# Shaping a nanobody against thioredoxin 1

An exposed tryptophan, small hydrophobic side chains and open stretches of backbone, with charged residues nearby: this site on thioredoxin 1 from Pseudomonadota asks a binder to cover greasy surface without stranding polar groups. Here a nanobody was edited against it, and each mutant was compared with the template, the best design so far. All structures and binding outcomes were computed, not measured.

Target sequence: MAEIISLGTDNFSRVVNHGLDEAVIYFFASWCRPCRTMRPVFDELVLRGLPSGVSFGIVDIGQAPTIAQTYGIRSVPSVGIFRQGKLLAVVPGEVSIDEVLSRVQRALGPQFL

Starting nanobody: QVKLQESGGGLVQPGGSLRLSCASSVPVSSLTATGWYRQAPGKQRELVAGITDEDDTEYADSVKGRFTISRDDAKNTVFLQMNSLTTEDTAVYYCNAWLLRGGKNVFYWGQGTQVTVSS

Numbering runs sequentially along each chain, not by an antibody scheme. In the starting model, the nanobody's CDR loops gathered around target Trp31, while CDR3 residues Asn105 and Phe107 paired their backbones with target Val76 and Arg74. The framework met target Pro65 and Thr66.

1. L100A, in CDR3, was predicted to be deleterious. Leu100 had rested against target Pro34, whereas alanine, probably too short, found no lasting partner. Binder Gly103 gained a backbone hydrogen bond with target Glu94, but Phe107 lost target Ala68.

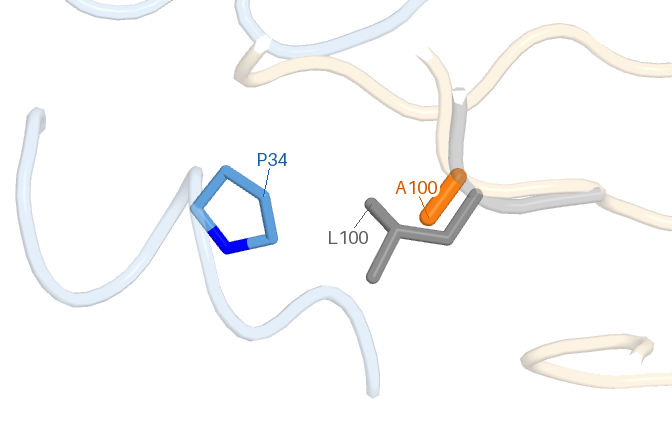
L100A beside target Pro34, with the old side chain gray, the new one orange and the target blue. Each close-up shows one of several predicted models, with close polar atoms joined by dashes; the text goes by what most predictions agree on, which may be fewer bonds.

2. L100I was predicted to be severely damaging. The nanobody could no longer be placed reliably, so no contacts could explain why an isomer of leucine fared so poorly.

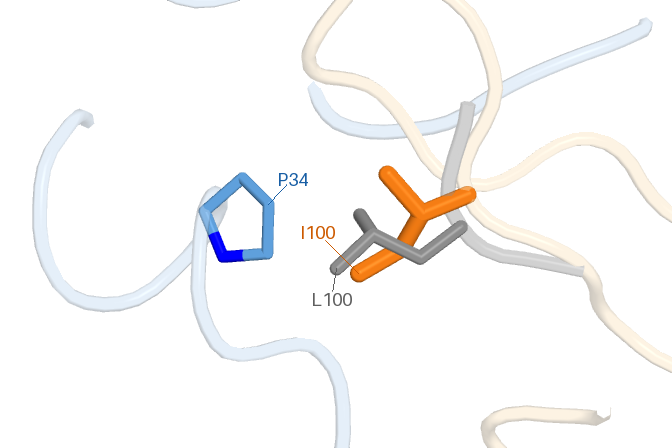
L100I beside target Pro34.

3. With L100P/G103I, both in CDR3, the modelled interface deteriorated sharply. Ile103 lay against target Gly93 and Glu94, but Pro100 gave up target Pro34, and binder Thr52 and Lys104 also lost contacts. Either edit may have restricted the loop's shape.

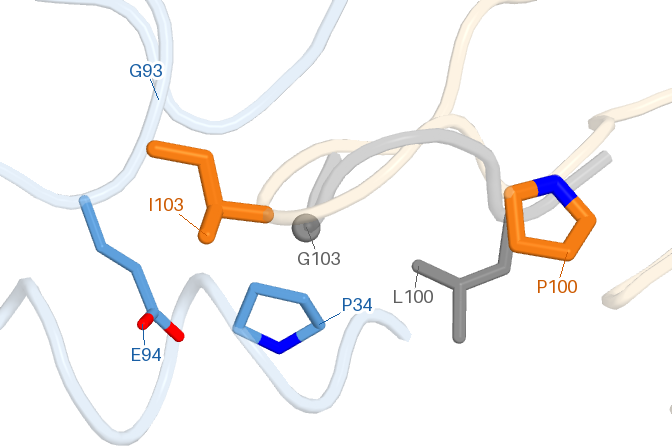
L100P/G103I with target Pro34, Gly93 and Glu94.

4. T52I/L100R, in CDR2 and CDR3, greatly reduced predicted binding. Ile52 reached target Arg33 as well as Trp31, and Arg100 traded target Pro34 for a salt bridge with Glu94. The nanobody shifted, and its framework Tyr37 left target Gly62 and Pro65, losses that may have outweighed the new contacts.

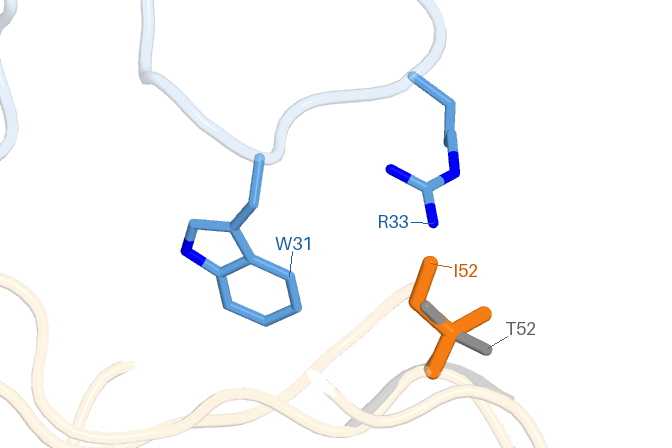
T52I with target Trp31 and Arg33, the old binder laid onto the new pose.

5. T52Q/G103I was predicted to be strongly deleterious. Binder Thr52 had sat against target Trp31, but the mutant gave no trustworthy arrangement for comparison, and neither edit could be blamed alone.

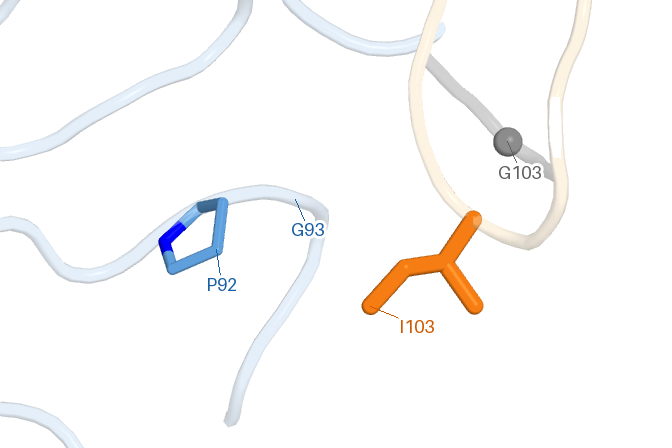
G103I with target Pro92 and Gly93.

6. G103R/N105D, in CDR3, was predicted to be beneficial. Where glycine had only grazed the target, Arg103 lay along target Glu94 and hydrogen-bonded to its backbone, plausibly anchoring the loop. Asp105 lost asparagine's contact with target Trp31 but kept the backbone bond to Val76. The edits were not tested separately, and both entered the template.

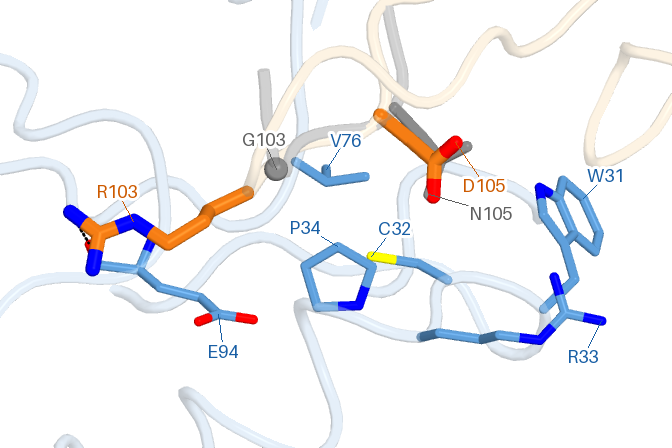
G103R/N105D with target Trp31, Cys32, Arg33, Pro34, Val76 and Glu94.

7. T32L, in CDR1, was predicted to be highly damaging. Threonine had only brushed target Trp31 and Arg33, and with leucine the docking became uncertain. A light contact apparently did not mean room for a larger residue.

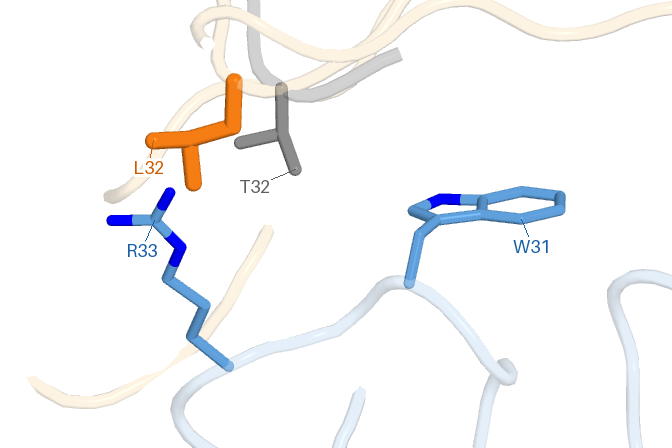
T32L near target Trp31 and Arg33.

8. T32P/D53Y, in CDR1 and CDR2, left predicted binding much reduced. Pro32 made no persistent contact, and Tyr53 replaced aspartate's salt bridge to target Arg33 with a hydrogen bond. The lost charge or proline's rigidity could have been responsible.

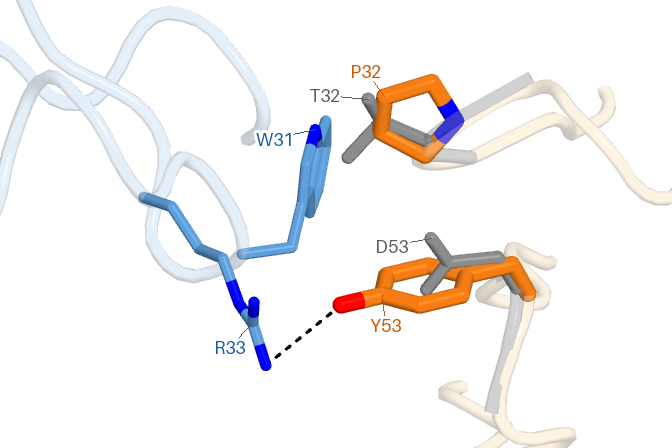
T32P/D53Y near target Trp31 and Arg33.

9. With R103Y/F107D, in CDR3, the modelled interface deteriorated severely, and no dependable placement emerged. Arg103 had held target Glu94, and Phe107 had covered target Ile61, Ala68 and Ile73. Burying a carboxylate on that nonpolar patch would probably be costly, though Tyr103 may have contributed.

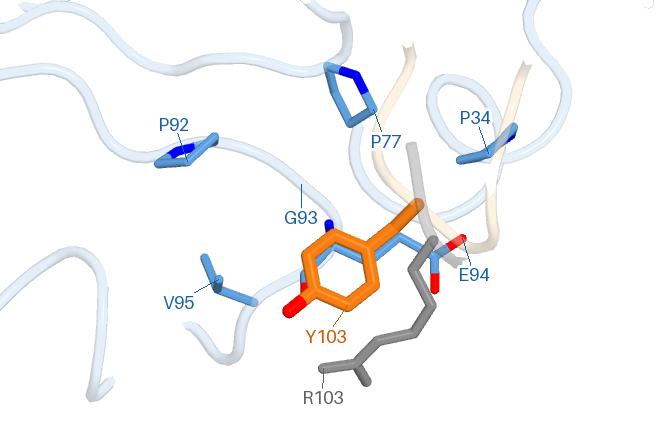
R103Y laid onto the earlier design's pose, near target Pro34, Pro77 and Pro92 through Val95.

10. E54T, in CDR2, was predicted to be neutral. Glutamate's salt bridge with target Arg33 dwindled to a glancing contact, while framework Gln44 gained a hydrogen bond to target Thr66. The bridge seemed dispensable, perhaps because binder Asp53 still paired with that arginine. The template stayed as it was.

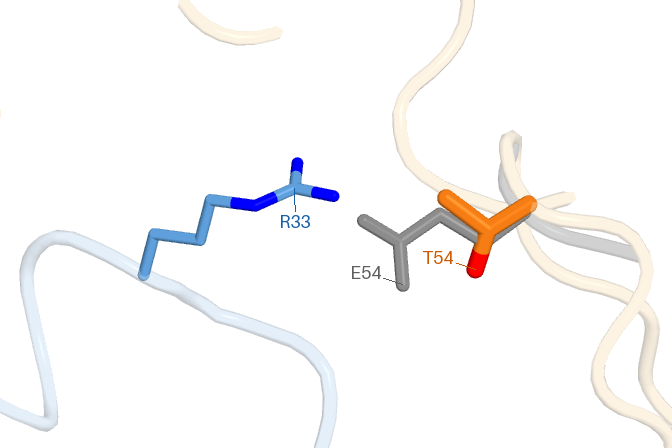
E54T beside target Arg33.

11. T32G/E54F reduced predicted binding. Phe54 leaned on target Arg33 without pairing its charge, and Gly32 had no stable contact. Since losing this salt bridge had just been tolerated, glycine's flexibility or phenylalanine's bulk seemed the likelier cause.

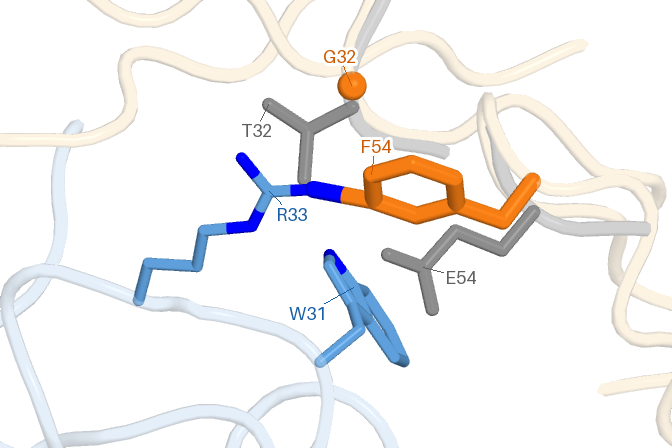
T32G/E54F with target Trp31 and Arg33.

12. D53E/F107L was predicted to be deleterious. Glu53 preserved the salt bridge to target Arg33. Leu107 kept the backbone bond with target Arg74 but lost the ring's packing, including that against Ile61, Ala68 and Ile73. This suggested the missing ring mattered, although the edits were not separated.

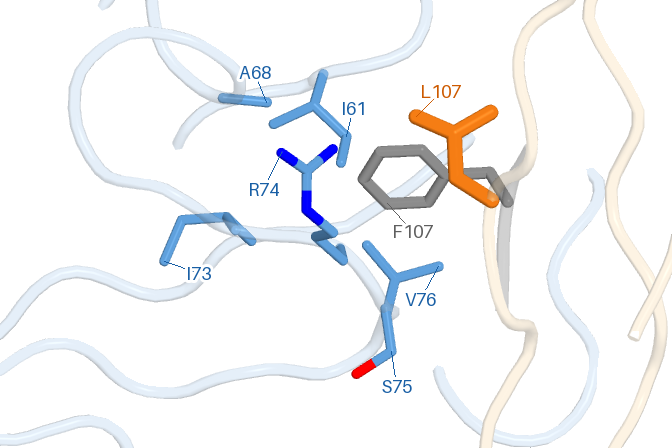
F107L with target Ile61, Ala68 and Ile73 through Val76.

13. L100I, now on the template carrying G103R/N105D, reduced predicted binding. Isoleucine met target Pro34 as leucine had, but binder Phe107 lost target Ala68. Branching next to the backbone may have nudged CDR3.

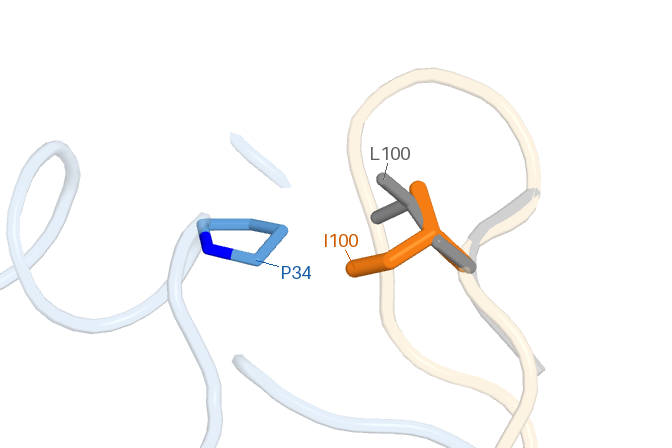
L100I next to target Pro34.

14. T52K/W98Y, in CDR2 and CDR3, was predicted to be very damaging. Lys52 pressed against target Trp31 but brought positive charge near Arg33 and Arg36, and binder Asp53 lost its salt bridge. Tyr98 held target Ala29 and Trp31 but not Ile61 or Val76, and framework Tyr37 disengaged. Charge repulsion was a plausible cause, though not an isolated one.

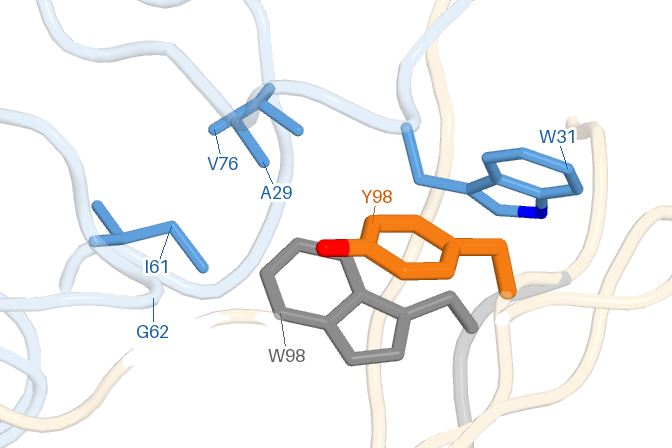
W98Y with target Ala29, Trp31, Ile61, Gly62 and Val76.

15. With A33F, in CDR1, the modelled interface improved. Alanine had already touched target Trp31, and a phenyl ring presumably covered more of the indole. Binder Gln44 and Asp105 gained contacts with target Thr66 and Cys32, respectively, although Phe107 lost target Ala68 and its backbone bond to Arg74. Phe33 joined the template.

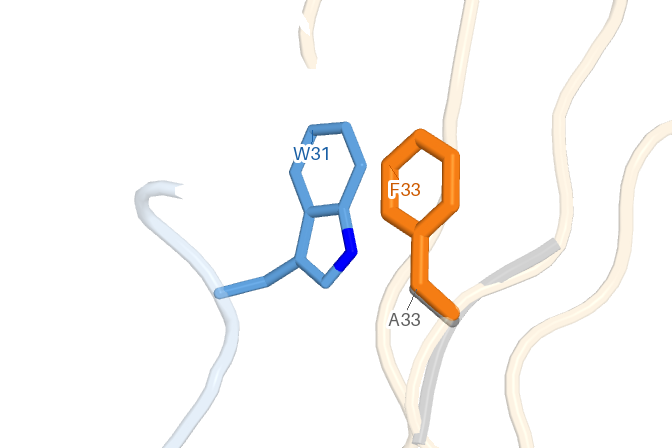
A33F beside target Trp31.

16. K104M, in CDR3, left predicted binding unchanged. Lysine had contacted target Ser75, and methionine extended this to Pro92 and Gly93. The wider contact brought no clear gain, and the template kept lysine.

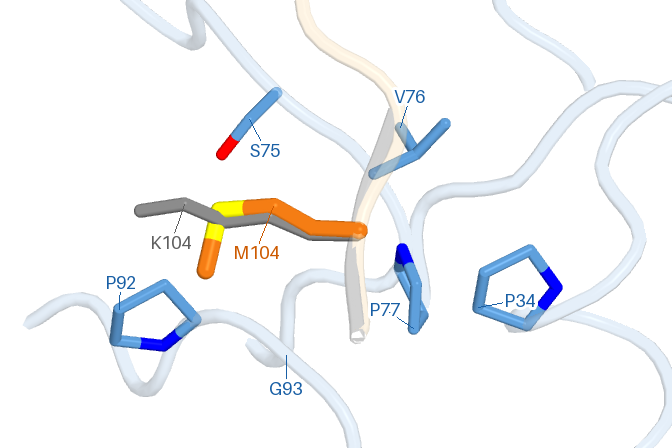
K104M with nearby target residues, including Ser75, Pro92 and Gly93.

17. W98I/F107I was predicted to be strongly deleterious. Ile98 retained only target Trp31, and Ile107 regained the backbone bond to target Arg74 but lost Ile61 and Ile73. Binder Arg103 also lost its backbone bond with target Glu94. The smaller side chains apparently could not span the hydrophobic patch as the rings had.

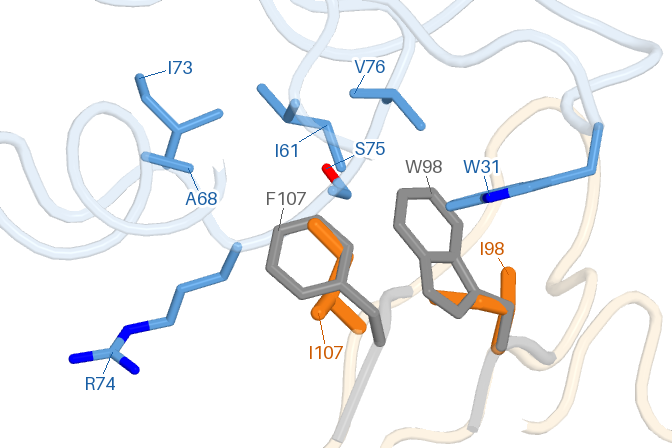
W98I/F107I with target Trp31, Ile61, Ala68 and Ile73 through Val76.

18. F33I/D105V sharply reduced predicted binding. Ile33 still met target Trp31, and Val105 added target Pro34 to aspartate's contacts. However, binder Asp53 and Glu54 both lost their salt bridges to target Arg33, so the cost may have arisen indirectly, in CDR2.

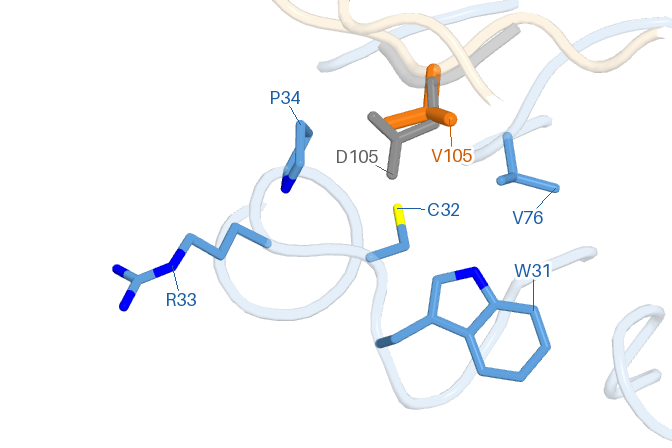
D105V with target Trp31 through Pro34, and Val76.

19. W98Y/K104M was predicted to be advantageous. Tyr98 kept tryptophan's contacts with target Ala29, Trp31, Ile61 and Val76, and Met104 again reached target Pro92 and Gly93. Binder Phe107 recovered target Ala68 and its backbone bond with Arg74. Because K104M alone had been neutral, the gain probably came from tyrosine or from the pairing. Both edits were kept.

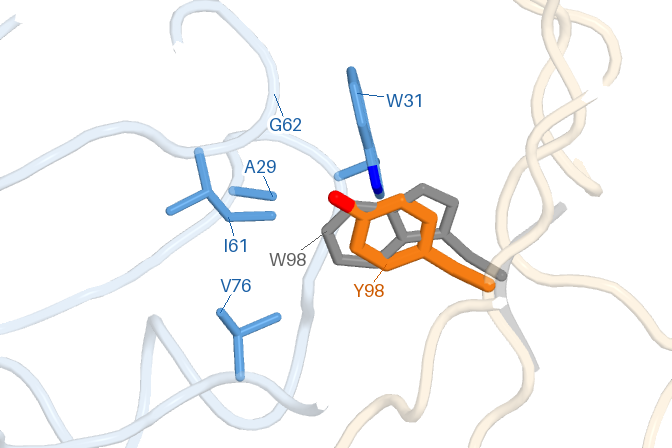
W98Y among target Ala29, Trp31, Ile61, Gly62 and Val76.

The best design overall carried A33F/W98Y/G103R/K104M/N105D. Its interface was modelled with confidence, and its predicted binding was greatly improved over the start.

Final nanobody: QVKLQESGGGLVQPGGSLRLSCASSVPVSSLTFTGWYRQAPGKQRELVAGITDEDDTEYADSVKGRFTISRDDAKNTVFLQMNSLTTEDTAVYYCNAYLLRGRMDVFYWGQGTQVTVSS

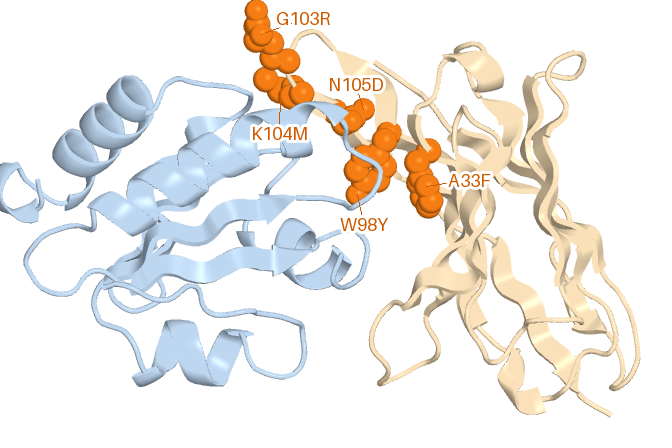
The final complex, with the target pale blue, the binder pale orange and side chains that differ from the start as orange spheres.

Against this target, the predictions favored aromatic rings over the hydrophobic center: binder Phe33 against target Trp31, Tyr98 spanning target Trp31, Ile61 and Val76, and Phe107 over target Ile61, Ala68 and Ile73. Binder position 100 did best as leucine, beside target Pro34.

Around that core, they favored a CDR3 whose backbone bonded to target Glu94, Val76 and Arg74, through Arg103, Asp105 and Phe107. They also favored an acidic partner for target Arg33, supplied by binder Asp53, while Glu54 could give way to threonine. Binder position 104 accepted lysine or methionine, and framework Tyr37 against target Gly62 and Pro65 persisted in every template.

The predictions disfavored mutants with nonaromatic residues at binder positions 98 or 107, replacements for its Thr32, Thr52 or Leu100, or positive charge near target Arg33 and Arg36, though much of that evidence came from paired edits. New contacts alone were a poor guide, since several mutants gained some while giving up others and fared worse.